# A minibinder for a GNAT family N-acetyltransferase

The target is a GNAT family N-acetyltransferase from Enterobacterales, possibly just one domain of the protein. Its binding site combines a helical face with neighbouring loops and strands. All structures and outcomes here are computed rather than measured, with each design judged at its predicted interface.

Target sequence: MKKLAEINVCTERLKLTPLKLGDARKLSELSNYKEITEKVDILTTPFTEEDAKKLLSCESGRDECFFGVFLNEDSTLVAVIGAHSDGHAVIEIGYWAHPAYKRKGYVSEAVKNLTTGIHQLYPDFKIIAECRLENLPSYLLLKKCGFISTGIAGHRPGRKILIWRKQ

Starting binder, 72 residues: MKELSMSEFIDLKRRELGPLYAEIGGKEFLEELERQEREHSDLTFTVEEAEEIIESMREEGEKELAALRASQ

Predicted complex (target, then binder):
């Protein structure tokens, strides 16, 4: 079986690299903001380095990867994109970003390139995301990245499934 | 291409969803609209995007109202 962690993404400004245990401190420092941990189910409040180590060492038995989004210029970690196989030919993505690096286009650039890489690895899989459509920044970001709302309820209350369409 | 400003979108939400949300928690609904207008004033939306968001909110509001009525 192919592995999501083998996807390599390099853009003009960004490099997406699977987070490793050695990245746990960077991950905790990026993620440990109340506005992030309250919105991302897998993150505890507070989110410590020890919590990050547990997250990065967890083995679900499914193909999954947390990609760090790093700036080319100085290797700063500015966002994380998770990609998770459901075991039924669907890859779900989710993301969060450091508050200081929002509105710079980093997440949209990373997601666009990652979804292309996922499609190349798994051309017959669907790529999905879930969001509350009234979460305007998230909804508009996903639409910009080629996701289209399906109108189908996601697994969490109030969220809708969006499906990625190859351009 | 037709686009709505944030103010136009907020006005549309108030018209389309106001009566529904008044039955289940109109104060919170109106406060959220004010926050969105304040925090996202520079966003624009296509008509299709606005309709998708409003329909999703209508569906959730209708579920909440049905649950409220069932609990009375």

The target's helical face presents L136, P137, Y139, L140 and K143. Nearby loops carry R132, L133, E134, G151 and G158, while S149 and K160 lie in strands. Each variant is compared with the template, the best design so far, which at first is the starting binder.

## E52V

What happens when E52, in the binder's third helix, becomes valine? The variant ranks far lower. In the template, E52 forms a hydrogen bond with the target's Y139 and a salt bridge with its K143. Valine can make neither, which may be why the binder can no longer be placed reliably on the target.

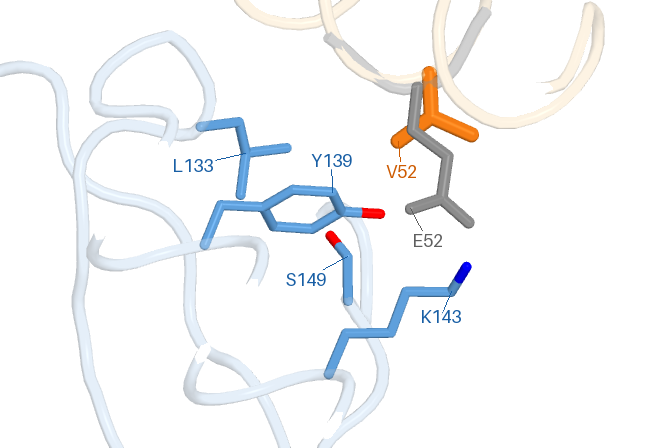
E52V near target L133, Y139, K143 and S149, with the old side chain gray, the new one orange and target residues blue. Each close-up shows one of several predicted models, with close polar atoms joined by dashes; some don't hold up in repeat predictions, and the text doesn't count them.

## S56W and M57H

How do S56W and M57H fare together in the third helix? They rank far lower. Binder S56 and M57 rest against the target's L133 and E134, respectively, and the variant's position is uncertain. Tryptophan may crowd the loop, or histidine may fit it less well than flexible methionine; the pair cannot tell us which.

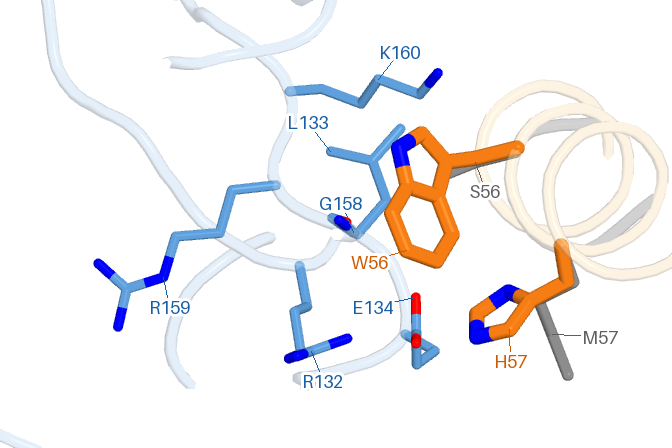
S56W and M57H laid onto the template's pose, near target L133 and E134.

## F45N

What does F45N do in the binder's second strand? This design ranks far lower and has no dependable binding arrangement. The F45 ring lies against the target's L136 and L140. A small, polar asparagine probably covers these leucines poorly.

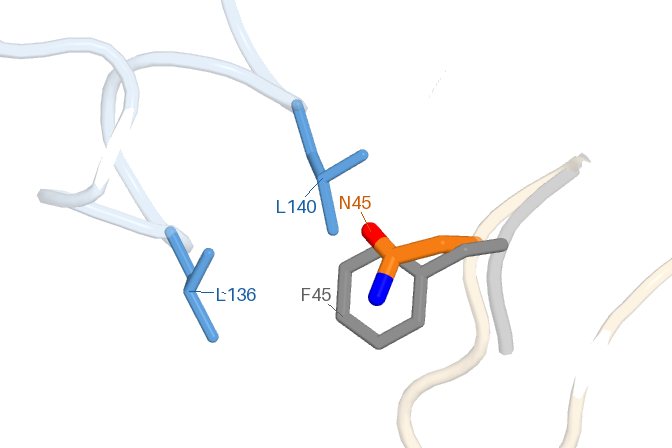
F45N laid onto the template's pose, beside target L136 and L140.

## E49R

Where does E49R, a charge reversal in the third helix, leave the design? It ranks far lower, with its placement in doubt. Binder E49 touches the target's Y139, and target K143 is nearby. Arginine may be repelled by that lysine, or may simply be too bulky.

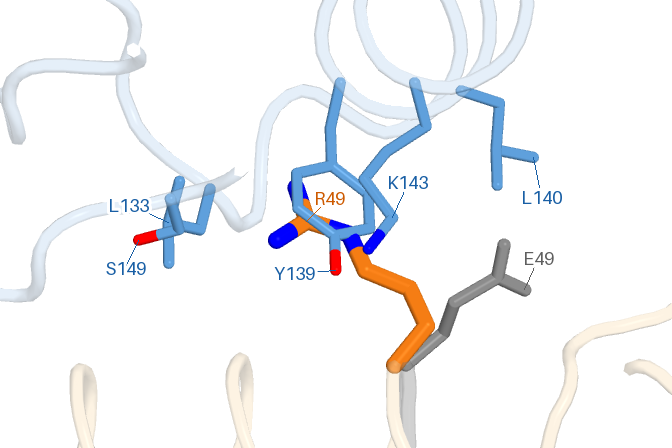
E49R laid onto the template's pose, near target Y139 and K143.

## E49K and I53S

What comes of pairing E49K with I53S in the same helix? The pair ranks lower. In the template, E49 meets the target's Y139, while I53 nestles against L133, E134 and Y139. The variant cannot be positioned with confidence. Both the added positive charge and the loss of isoleucine's nonpolar bulk could contribute.

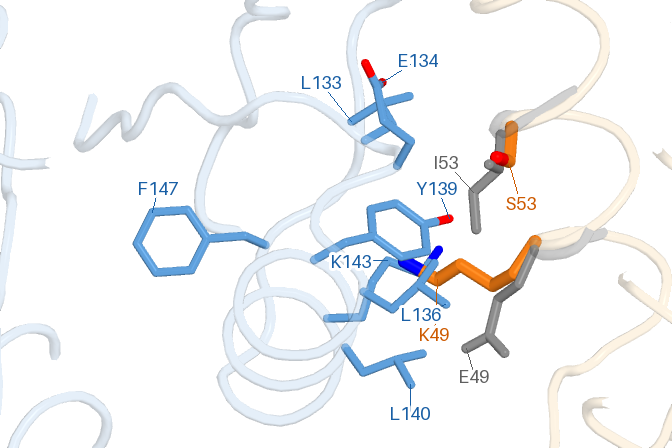
I53S and E49K laid onto the template's pose, near target L133, E134, Y139 and K143.

## E49K and E52D

And if E49K comes with E52D? The result ranks far lower, again without a trustworthy placement. Aspartate keeps the charge of binder E52 but is shorter, so it may struggle to reach target Y139 and K143. Lysine at 49 could also be responsible, since every positive residue tried there appears in a lower-ranked variant.

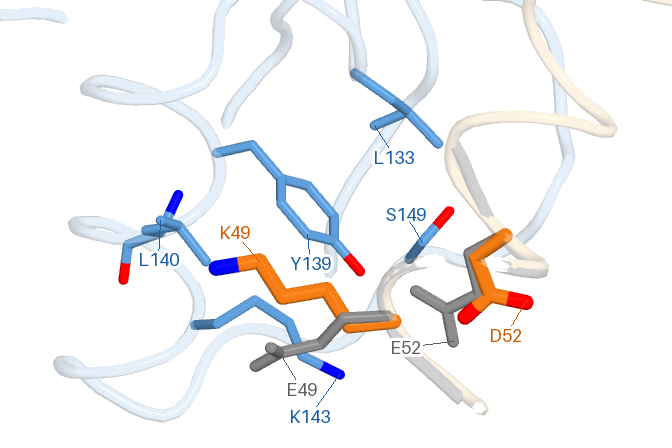
E52D and E49K laid onto the template's pose, near target Y139 and K143.

## H40F

What follows from H40F in the binder's second helix? The variant ranks far higher and becomes the template. Histidine touches only the target's P137, whereas phenylalanine spreads across L136, P137 and L140. A wholly nonpolar ring appears to suit this hydrophobic surface.

Other contacts rearrange. Binder E39 gains a salt bridge with target R103. Binder E49 trades its packing against Y139 for a hydrogen bond to it, and adds a salt bridge with K143. Meanwhile, binder F45 leaves L140 and E52 gives up its hydrogen bond to Y139.

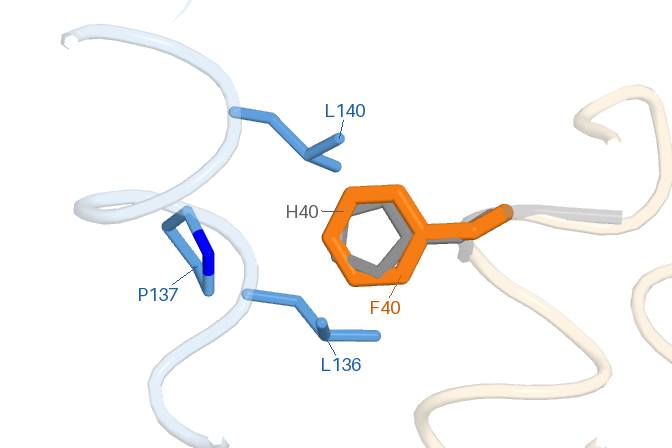
H40F, with the old binder laid onto the new pose, beside target L136, P137 and L140.

## F40N

How does asparagine compare at the same position? F40N ranks far lower. Binder N40 still touches the target's P137 and makes a hydrogen bond to R103, but it loses L136 and L140.

Elsewhere, binder D42 gains a salt bridge with R103, E39 swaps its own for a backbone hydrogen bond, and F45 returns to L140. The hydrogen bonds from binder E49 to Y139 and from E52 to S149 disappear. The new polar contacts apparently cannot make up for these losses and the missing ring.

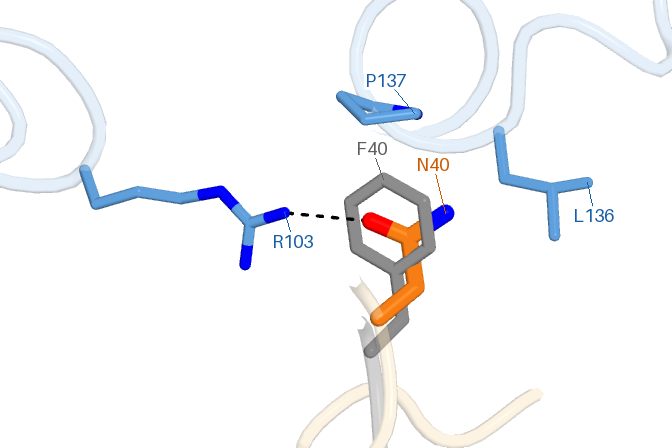
F40N, with the old binder laid onto the new pose, near target R103, L136 and P137.

## E39R and I53F

What is the effect of E39R in the second helix with I53F in the third? Together they rank far lower, and the modelled complex is unreliable. Arginine replaces the acidic partner of target R103 with a like charge. Phenylalanine puts a broad ring where isoleucine fits against target L133 and E134. Either could disturb the interface.

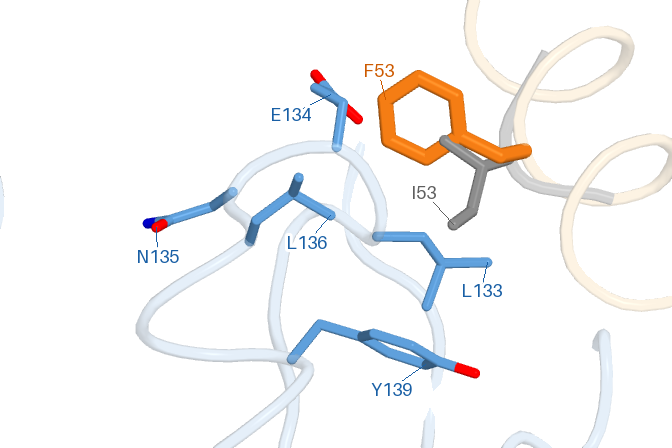
I53F laid onto the template's pose, near target L133, E134, L136 and Y139.

## I53Y

How does I53Y fare alone? It ranks far lower, leaving it unclear where the binder sits. Tyrosine is bulkier and more polar than the isoleucine that meets target L133 and E134. Serine and phenylalanine here also belong to lower-ranked variants, though with other changes. The spot seems to favor a medium-sized aliphatic side chain.

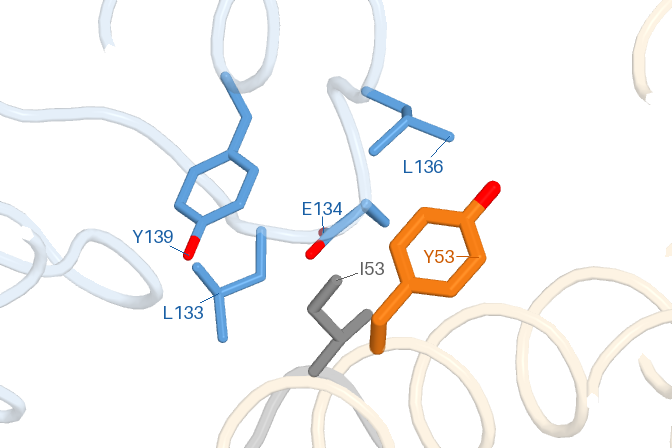
I53Y near target L133, E134, L136 and Y139.

## F45Y and E52R

What happens with F45Y in the second strand and E52R in the third helix? This combination ranks far lower and yields no convincing placement. In the current template, F45 touches target L136, while E52 lies against L133 and forms a hydrogen bond with S149. Tyrosine brings a hydroxyl to a nonpolar surface, and arginine replaces an acceptor with a longer, positive donor. Their effects cannot be separated.

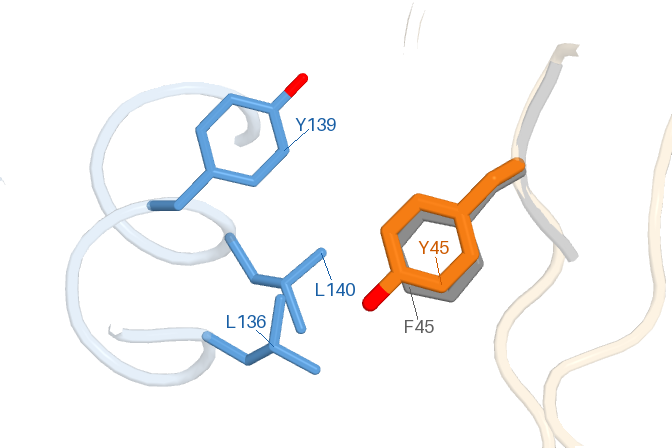
F45Y laid onto the template's pose, near target L136, Y139 and L140.

## F40H and E64A

Where does the design stand with F40H plus E64A in the third helix? It ranks far lower. Binder H40 keeps no lasting hold on the target, so this position's contacts with L136, P137 and L140 vanish. The salt bridge from binder E39 to R103 goes too. Neither residue at 64 engages the target consistently, so F40H, which undoes the earlier gain, is the likelier cause.

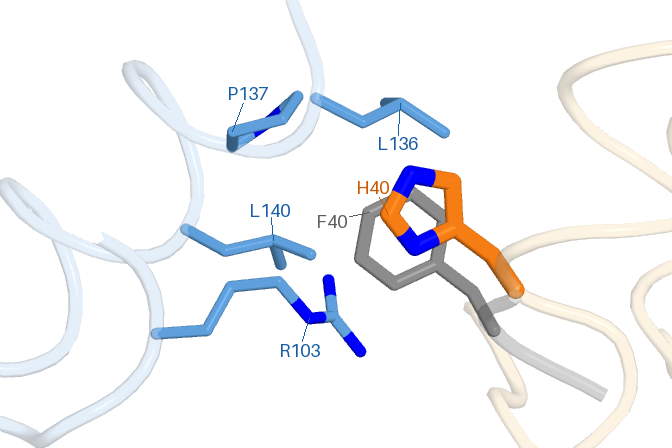
F40H near target R103, L136, P137 and L140.

## M57N

What does M57N do in the third helix? The variant ranks far lower. Methionine lies against the target's E134, but the shorter asparagine only grazes it, and the binder shifts.

Binder F9, F45 and S56 pick up contacts with target L136, L140 and L133, respectively. However, binder Q36 loses its hydrogen bond to the E134 backbone, E39 its salt bridge with R103, and E52 its hydrogen bond to S149. Methionine's long, flexible chain may help keep the binder in register.

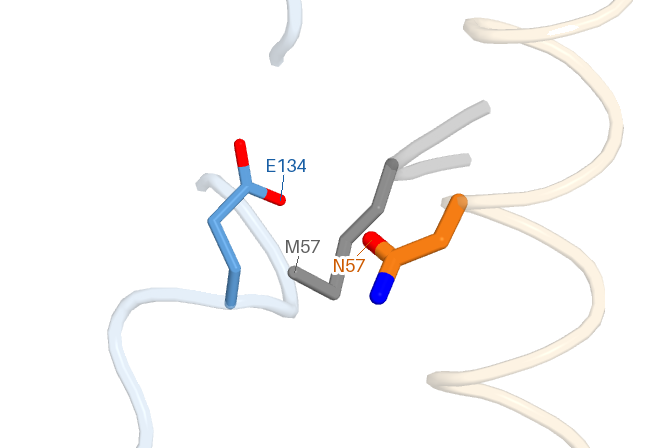
M57N beside target E134.

## G25D and L43E

How do G25D and L43E, both in binder loops, affect the design? The pair ranks higher and is carried forward as the template. Position 25 makes no regular contact with the target before or after. Binder E43 touches target L140 as leucine does, presumably through the nonpolar stem of its side chain.

Binder F45 regains L140 and E49 now also lies against K143, although Q36 loses its hydrogen bond to the E134 backbone. The closer packing may explain the gain, but neither change can be credited alone.

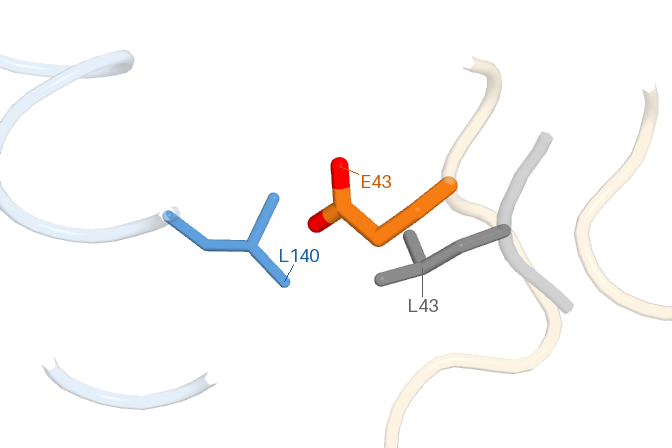
L43E beside target L140.

## F40M and T44D

What results from F40M together with T44D in the second strand? The variant ranks lower. Binder M40 keeps target L136 and P137 but misses L140. The backbone of binder T44 forms a hydrogen bond with target K143, whereas D44 hardly meets that lysine despite its opposite charge. Either loss could matter, and the first fits the idea that position 40 benefits from broad nonpolar coverage.

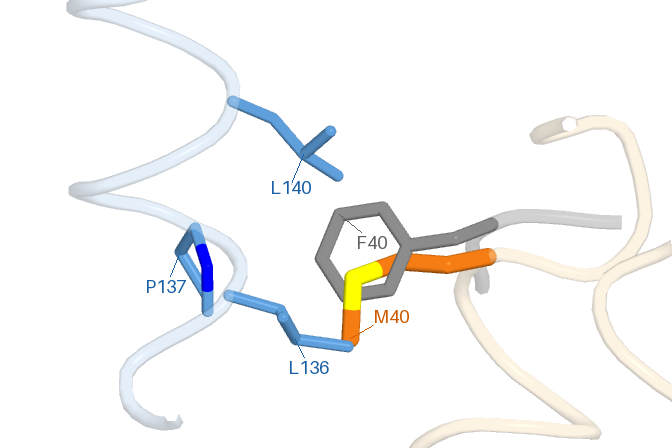
F40M near target L136, P137 and L140.

## I10A and S41A

What about I10A in the first helix with S41A in a loop? The design ranks about the same, so the template stays. Neither position has a persistent target contact, with or without alanine. Binder Q36 recovers its hydrogen bond to the backbone of target E134, with no clear benefit.

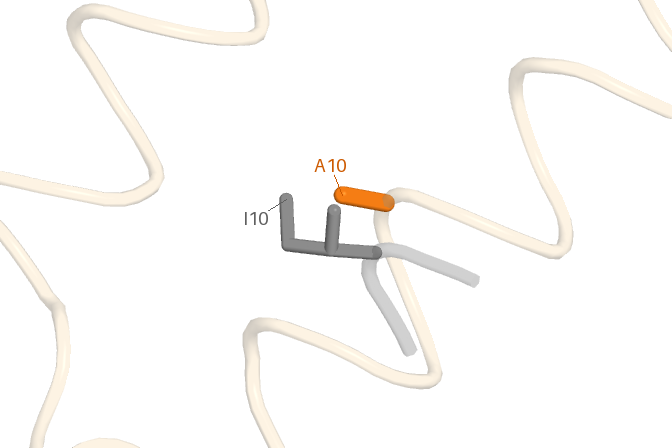
I10A, with no target residue close enough to be drawn.

## E23Q

How does E23Q in the first helix compare? It ranks level with the template, or nearly so, and is not kept. Neither glutamate nor glutamine engages the target consistently here, which probably explains why removing the charge matters so little.

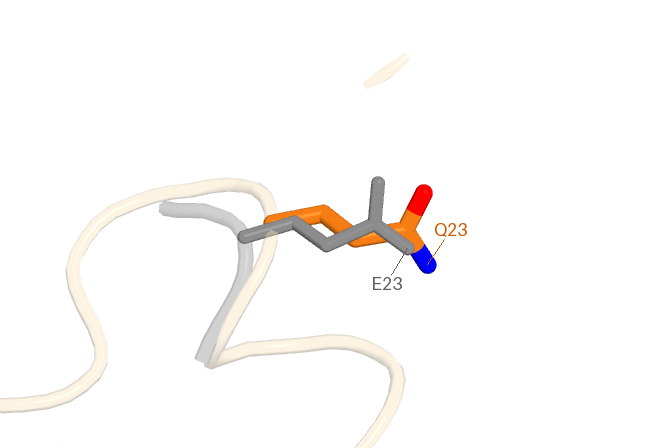
E23Q, with no target residue near enough to be shown.

## The final design

The best design carries H40F, G25D and L43E. It ranks far higher than the starting binder, and its interface is predicted with confidence.

Final sequence: MKELSMSEFIDLKRRELGPLYAEIDGKEFLEELERQEREFSDETFTVEEAEEIIESMREEGEKELAALRASQ

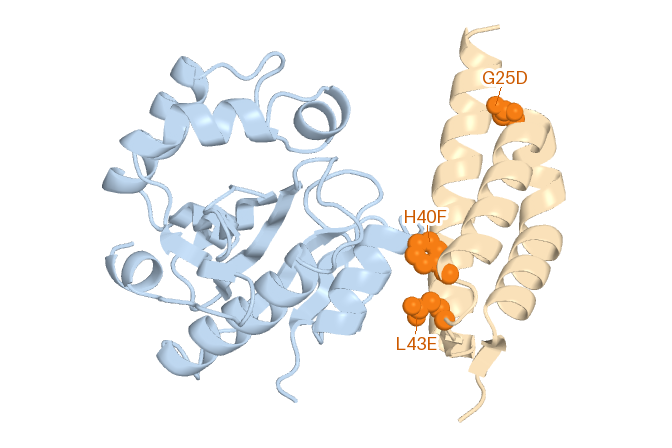
The whole final complex, with the target pale blue, the binder pale orange and side chains that differ from the start as orange spheres.

## What this target wants from a binder

The predictions favor nonpolar cover over the target's L136, P137 and L140. Phenylalanine at binder position 40 spans this patch and is the best-supported choice, while F45 covers L140 and M6 and Q36 touch L136. Glutamate at 43 fits beside L140, though its benefit is seen only together with D25.

Near the target's Y139, K143 and S149, the predictions favor glutamates. Binder E49 forms a hydrogen bond with Y139 and a salt bridge with K143, and E52 lies against L133 while bonding to S149. The backbone of T44 also holds K143. Along the target's loops, medium-sized I53 meets L133 and E134 as well as helical Y139, flexible M57 reaches E134, and E60 touches G158.

The predictions argue against polar side chains at binder position 40, asparagine at 45 or 57, positive charge at 49, loss of glutamate at 52, and aromatic rings at 53. Positions 10, 23 and 41, which do not engage the target, appear to tolerate the changes tried.